# Changes to a minibinder against the SdrG C-terminal domain-containing adhesin

Target, a bacterial fibrinogen-binding adhesin SdrG C-terminal domain-containing protein (possibly one domain of it): INNEDLSRNMTVYVNQPKNKYTKETLVTNLTGYKFNPDAKNFKIYEVTNQNQFVDSFTPDTSKLTDVTDKFKITYSNDNKTATVDLLNGQTSSNKQYIIQQVAYP

Starting minibinder, 87 residues: MRLFRREADEGVGSVELEEEEDGDRRIYQVHFEELRRDEDGDNRLHSFVAPSRRDLREALEAHLRRNEDRYRDEVVELVREVIDFLR

This is the structural model for those sequences.
């Protein structure tokens, strides 16, 4: 149990090798948890310096640019699946992200 | 904490298992990724989250039963390796 809403945080590191990609979709599947569509389940931070990928499960995001508003997040009807198109309408990208996800019991 | 990670040859995919502990509670997460390096690169990143190793293993097994023909053989093998690791 963590804090008053019993939520769980999960971190995903995207494109650590800094490769070019023409499509990138994150699909998150929850068992025993669900997303709350009325809450901020996702924070997406752009990484602009390779040193910002730390070997840590709780990276310091205070100096990263929050780009969450640039992405559309789609939830399944049962709120157990979320989909994010990380290309965000671009033809290609080499951008890197740190994504924080929140799940609720 | 990262409990398991494997990459397929030629970078066509990867799988990673993480555990987070908070008091008596644990959360388990598998990330797996299918990479395409051809002209129509279509990277698919899947995250599976569950409160136990058993629940996670069962979710991954169910996913493969429904969807394994939609992935490269190399990616399916990576997912099976982490399933075996989860017991």
């Amino acid at each position: 149990i963590n804090n008053e809403d019993l939520s769980r945080n999960m971190t995903v590191y995207v494109n650590q090798p800094k490769n070019k990609y023409t499509k990138e979709t994150l699909v998150t599947n929850l068992t025993g948890y669900k997303f709350n569509p009325d809450a901020k389940n996702f924070k997406i931070y752009e990484v602009t310096n390779q040193n910002q990928f730390v070997d840590s499960f709780t990276p310091d995001t205070s100096k990263l640019t929050d780009v969450t508003d640039k992405f559309k997040i789609t939830y399944s009807n049962d709120n157990k699946t979320a989909t994010v198109d990380l290309l965000n309408g671009q033809t290609s990208s080499n951008k890197q992200y740190i994504i924080q996800q929140v799940a609720y019991p | 904490m990262r409990l398991f990670r494997r990459e397929a040859d030629e970078g066509v995919g990867s799988v990673e298992l993480e555990e987070e502990e908070d008091g008596d509670r644990r959360i388990y997460q598998v990330h797996f990724e299918e990479l395409r390096r051809d002209e129509d690169g279509d990277n698919r990143l899947h995250s599976f989250v569950a409160p136990s190793r058993r629940d996670l293993r069962e979710a991954l097994e169910a996913h493969l039963r429904r969807n394994e023909d939609r992935y490269r053989d190399e990616v399916v093998e990576l997912v099976r390796e982490v399933i075996d690791f989860l017991r």

The site centered on the target strand running from Lys23 to Thr31, which paired with binder strand 4 through backbone hydrogen bonds. Binder strand 3 lay against target Arg8, Met10, Val12 and Tyr33, and strand 2 reached target Phe57. All structures and outcomes here were computed, not measured. Each variant was built on and compared with the incumbent, the best design so far.

## Ser47Glu

Ser47Glu strengthened predicted binding and became the incumbent. In binder strand 4, serine had paired with the backbone of target Val27 and Asn29 and rested against Thr28. Glutamate kept those contacts and added hydrogen bonds to target Thr28 and Gln101, plus a backbone hydrogen bond to Asn29. Its length probably brought polar partners within reach.

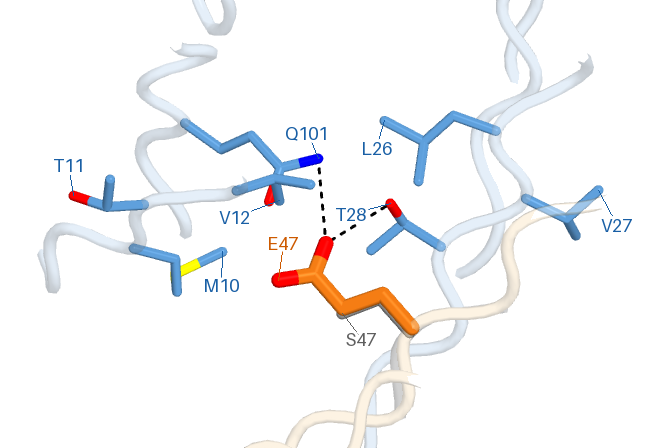
Ser47Glu, with the old side chain gray, the new one orange, and target residues including Thr28 and Gln101 blue. Each close-up shows one of several predicted models, with close polar atoms joined by dashes; some don't hold up in repeat predictions, and the text doesn't count them.

## Glu20Arg/Arg26Ala

Glu20Arg/Arg26Ala scored about level with the incumbent and was not kept. Position 20, in strand 2, traded contact with target Phe57 for a hydrogen bond to the backbone of target Asn9. Position 26, in strand 3, only grazed the target either way. Gains and losses may have cancelled.

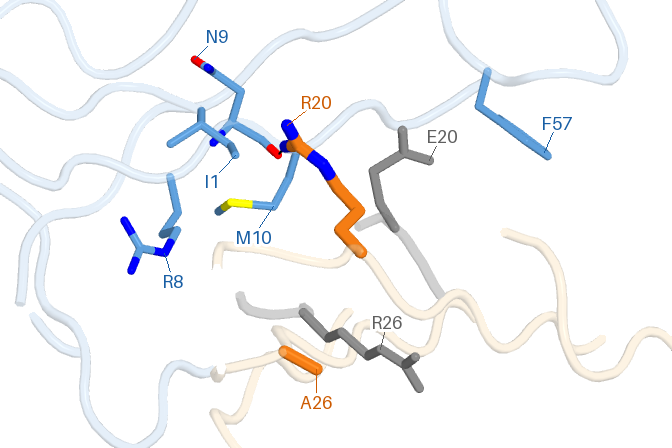
Glu20Arg/Arg26Ala with target Arg8, Asn9 and Phe57.

## His31Asn/Asp40Glu

His31Asn/Asp40Glu left predicted binding essentially unchanged, so the incumbent stayed. In strand 3, histidine's contact with target Val12 faded with asparagine, while binder Leu45 picked up Val12, perhaps compensating. Loop position 40 had no steady partner with either acid.

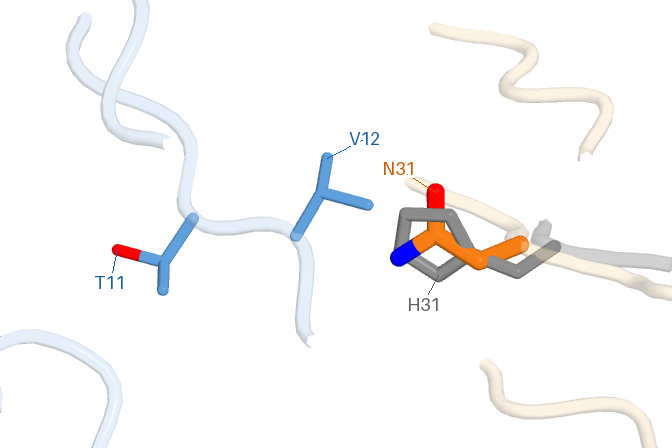
His31Asn beside target Thr11 and Val12.

## Val49Ala

The calculation disfavored Val49Ala. Alanine preserved strand 4's backbone pairing with target Asn29 and Thr31 but lost valine's packing against Met10 and Leu30. The bond from binder Glu47 to target Gln101 also disappeared. A methyl group was probably too small to cover this hydrophobic patch.

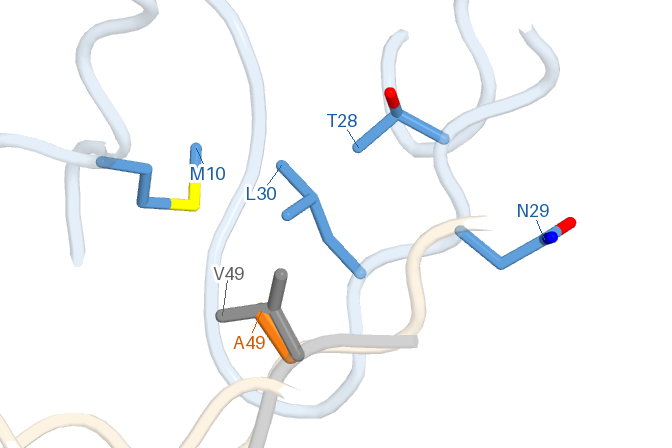
Val49Ala with target Met10, Asn29 and Leu30.

## Arg44Leu/Leu45Phe

With Arg44Leu/Leu45Phe, the modelled interface deteriorated. Both strand 4 positions kept their contacts: 44 skimmed target Thr25, while 45 paired with Thr25 and Val27 and leaned on Leu26. These contacts did not explain the decline, and neither change could be blamed alone.

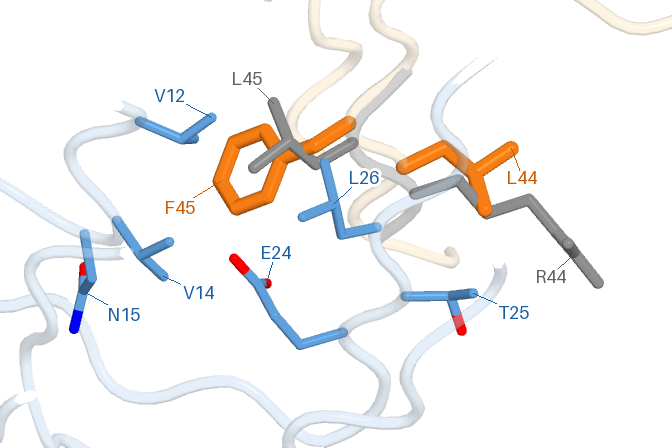
Arg44Leu/Leu45Phe near target Val12, Val14, Thr25 and Leu26.

## Leu45Val

Leu45Val scored below the incumbent. Valine retained the backbone pairing and the contact with target Leu26, and even added target Val14. Elsewhere, binder Glu47 lost its bond to target Gln101 and binder Asp55 its packing against target Thr31. The shorter, branched side chain may have shifted how the strand sat.

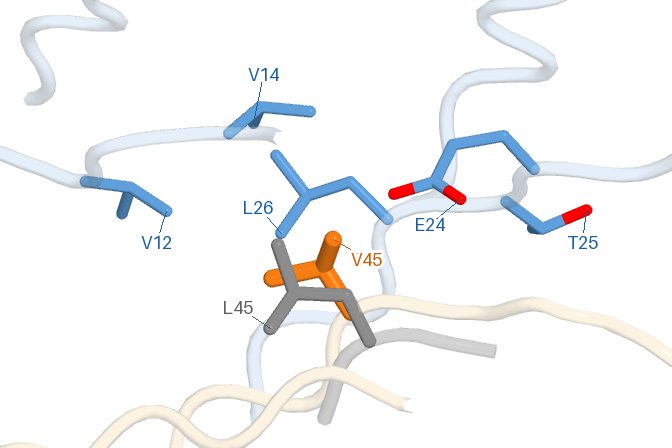
Leu45Val among target Val12, Val14 and Leu26.

## Asp42Glu/Glu47Gln

Asp42Glu/Glu47Gln improved the modelled interface, and both changes were carried forward. Early in strand 4, Glu42 lay against target Lys23, which aspartate had only brushed. Gln47 kept the hydrogen bonds to target Thr28 and Gln101, so these did not require a charge. Binder Arg25, Leu35 and Asp40 also gained contacts with target Leu6, Tyr21 and Thr22, respectively. Extra reach at 42 or neutrality at 47 could have been responsible.

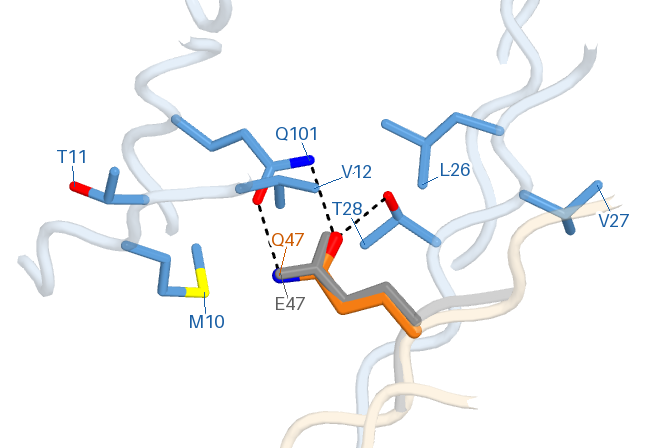
Glu47Gln with target Val27, Thr28 and Gln101.

## His46Thr

His46Thr made no appreciable difference to predicted binding and was not adopted. Histidine in strand 4 had rested on target Val27, whereas threonine made only glancing contact with Val27 and Asn29. The ring's packing seemed dispensable, or was offset by a new bond from binder Gln29 to the backbone of target Thr11.

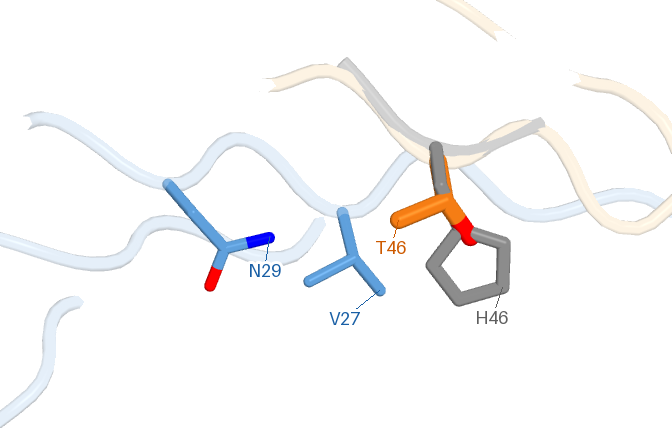
His46Thr beside target Val27 and Asn29.

## Leu45Val on the Glu42/Gln47 background

Predicted binding was weaker when Leu45Val was made in the new incumbent. Pairing with target Thr25 and Val27 survived, as did contact with Leu26, leaving no obvious cause. The same result on both backgrounds suggested a preference for leucine's shape.

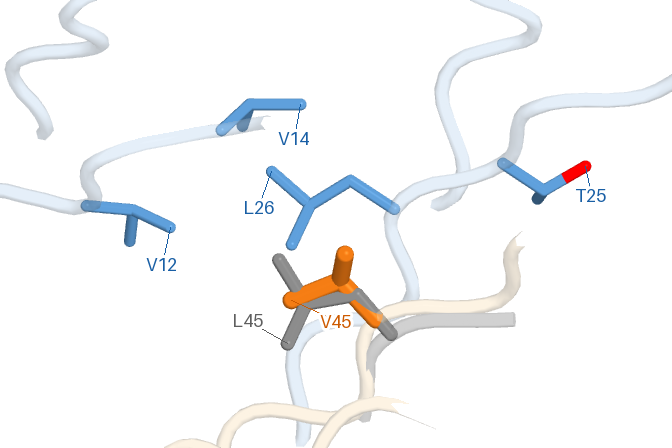
Leu45Val with target Val12, Val14, Thr25 and Leu26.

## Phe48Leu

Phe48Leu was expected to hurt binding. The aromatic ring in strand 4 had lain against target Asn29, which leucine hardly reached. A flat ring can cover a side-chain amide, and a new contact between binder Ala50 and target Thr31 apparently did not make up for losing it.

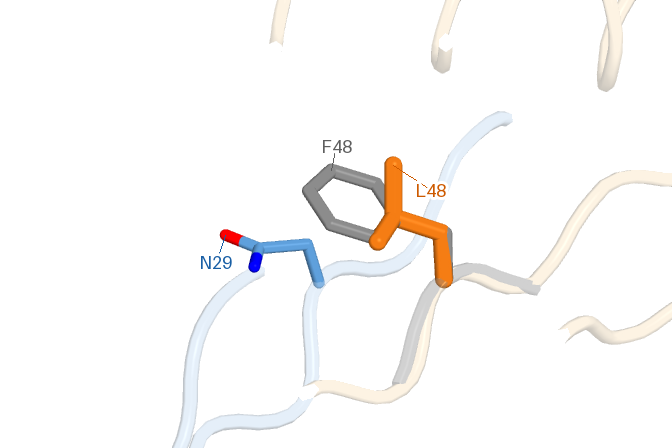
Phe48Leu next to target Asn29.

## Glu20Ala

Glu20Ala was disfavored by the calculation. Alanine in strand 2 still met target Phe57, so the contacts offered little explanation. Since arginine had been tolerated here alongside Arg26Ala, side-chain length may have mattered more than negative charge.

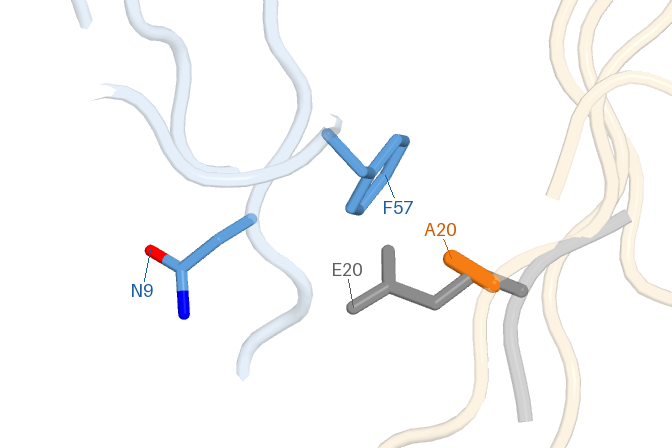
Glu20Ala with target Asn9 and Phe57.

## Ala50Leu/Pro51His

Ala50Leu/Pro51His scored far below the incumbent, and the binder could no longer be placed reliably. Ala50 had ended strand 4 close to target Thr31 and Tyr33, with loop residue Pro51 against Tyr33. Added bulk or the loss of proline's rigidity might have disrupted this corner, but the changes were not separated.

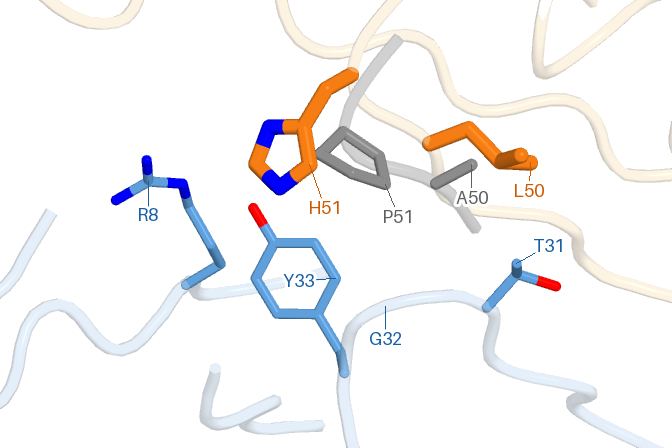
Ala50Leu/Pro51His with target Thr31, Gly32 and Tyr33.

## Glu19Phe

Glu19Phe made predicted binding much weaker. Glutamate in strand 2 had only grazed target Phe57, and phenylalanine found no steady partner. Binder Leu35 also lost target Tyr21. The size of the drop was not evident from these contacts, although an indirect effect on the binder's sheet was possible.

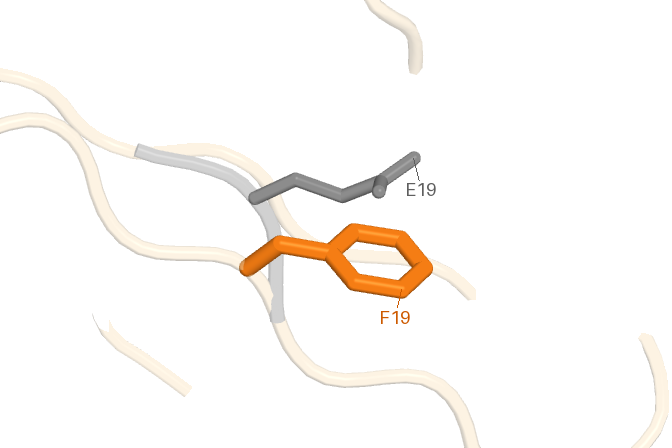
Glu19Phe, with no target residue near enough to be drawn.

## Asp55Glu

The modelled interface deteriorated with Asp55Glu. Either acid in helix 1 made only marginal contact with target Thr31. Farther away, binder Arg25, His31 and Leu35 lost their packing against target Leu6, Val12 and Tyr21, respectively, hinting at a shift in how the binder sat.

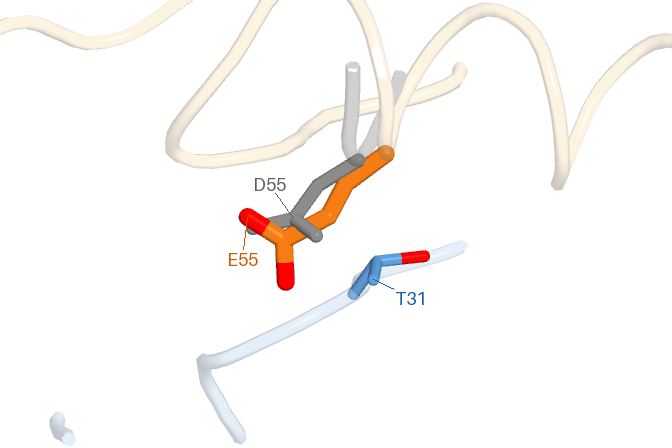
Asp55Glu near target Thr31.

## Arg44Lys

Arg44Lys scored below the incumbent. Arginine in strand 4 had been close to the like charge of target Lys23, whereas lysine merely skimmed target Thr25. Binder Leu35 and Asn43 both lost contact with target Tyr21, which may have outweighed any relief of repulsion.

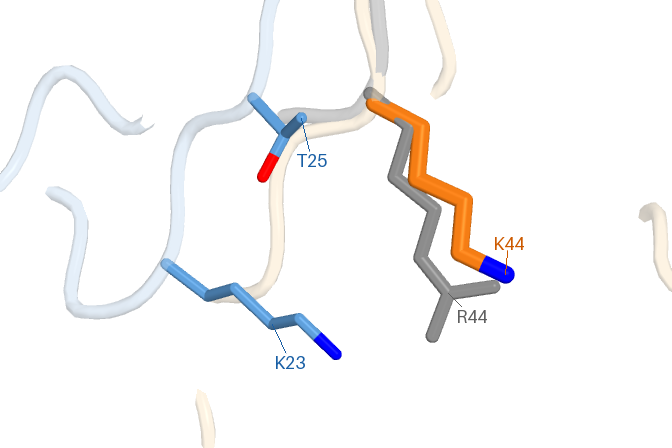
Arg44Lys beside target Lys23 and Thr25.

## Leu45Val/His46Thr

Combining Leu45Val/His46Thr weakened predicted binding. Val45 held the strand pairing and target Leu26, while Thr46 loosened the contact with target Val27. Given the single changes on this incumbent, valine was the likelier cause.

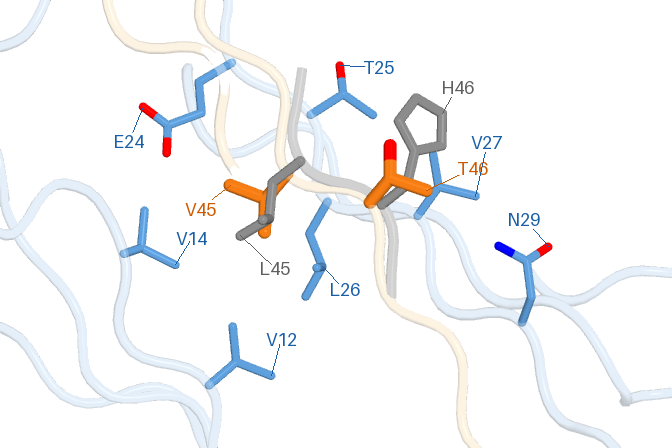
Leu45Val/His46Thr with target Thr25, Leu26, Val27 and Asn29.

## Leu45Thr

The calculation disfavored Leu45Thr. Backbone bonds to target Thr25 and Val27 and contact with Leu26 persisted, while binder Arg25 lost target Leu6. Threonine branches like valine and adds a hydroxyl, probably a poor match for these nonpolar surroundings.

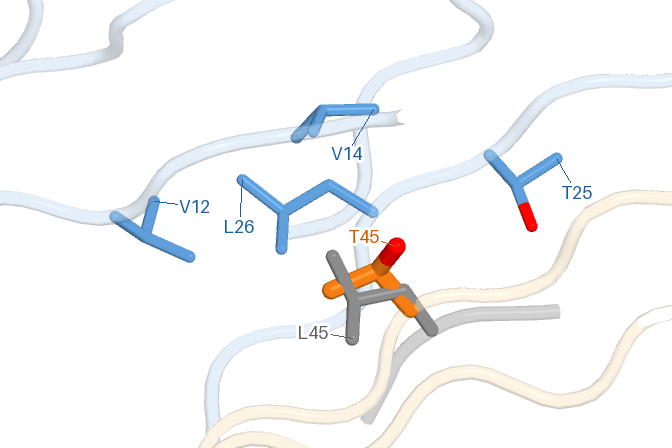
Leu45Thr among target Val12, Val14 and Leu26.

## Ile27Leu/Leu45Val

Ile27Leu/Leu45Val was expected to hurt binding. In strand 3, Leu27 kept isoleucine's contacts with target Arg8, Met10 and Tyr33, although binder Arg25 lost its packing against Arg8. Val45 added target Val14. Because valine alone was already disfavored, the effect of Leu27 remained uncertain.

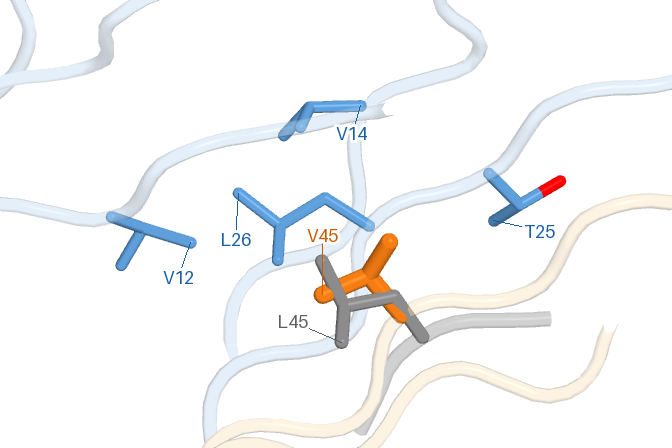
Leu45Val with target Val14, Thr25 and Leu26.

## Glu42Asp/His46Val

Glu42Asp/His46Val scored below the incumbent. Asp42 formed a salt bridge with target Lys23, but binder Asp40 and Gly41 lost their hydrogen bonds to target Thr22, and binder Leu35 left target Tyr21. Val46 only brushed target Val27 and Asn29. The losses plausibly outweighed the salt bridge, though either change could have caused them.

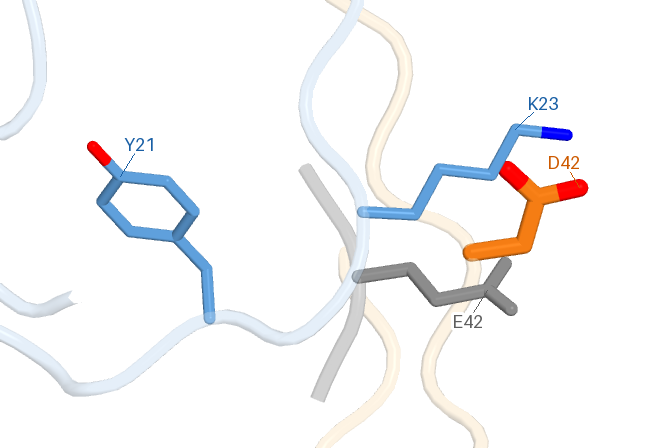
Glu42Asp near target Tyr21 and Lys23.

## The resulting design and what the target favors

The best design carried Asp42Glu/Ser47Gln relative to the start. It scored far above the starting design and had a confidently predicted interface.

Final sequence: MRLFRREADEGVGSVELEEEEDGDRRIYQVHFEELRRDEDGENRLHQFVAPSRRDLREALEAHLRRNEDRYRDEVVELVREVIDFLR

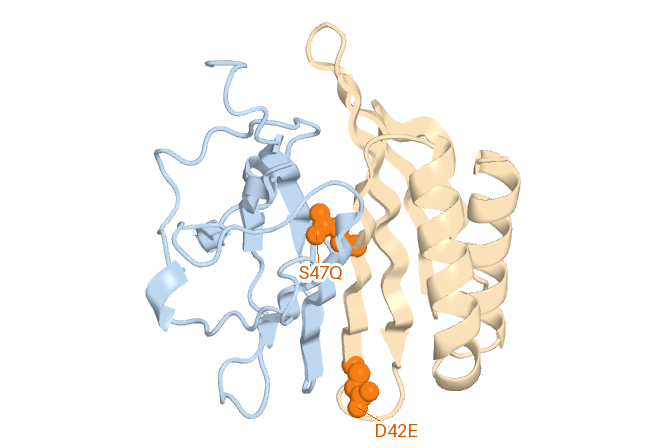
The final complex, with the target pale blue, the binder pale orange, and the side chains of Asp42Glu/Ser47Gln as orange spheres.

The predictions favored a binder strand paired along target Lys23 to Thr31 through positions 43, 45, 47 and 49. Position 47 did best with a long polar side chain reaching target Thr28 and Gln101, particularly glutamine combined with Glu42 against target Lys23. Leucine was preferred at 45 against target Leu26, an aromatic ring at 48 against Asn29, and valine's hydrophobic bulk at 49 against Met10 and Leu30. Binder Ile27 and Pro51 covered target Tyr33, while positions 31 and 46 tolerated asparagine and threonine, respectively.

The calculations argued against shrinking binder positions 20, 48 or 49, placing valine or threonine at 45, and even the conservative Arg44Lys and Asp55Glu. The changes most strongly disfavored were Glu19Phe and the pair Ala50Leu/Pro51His.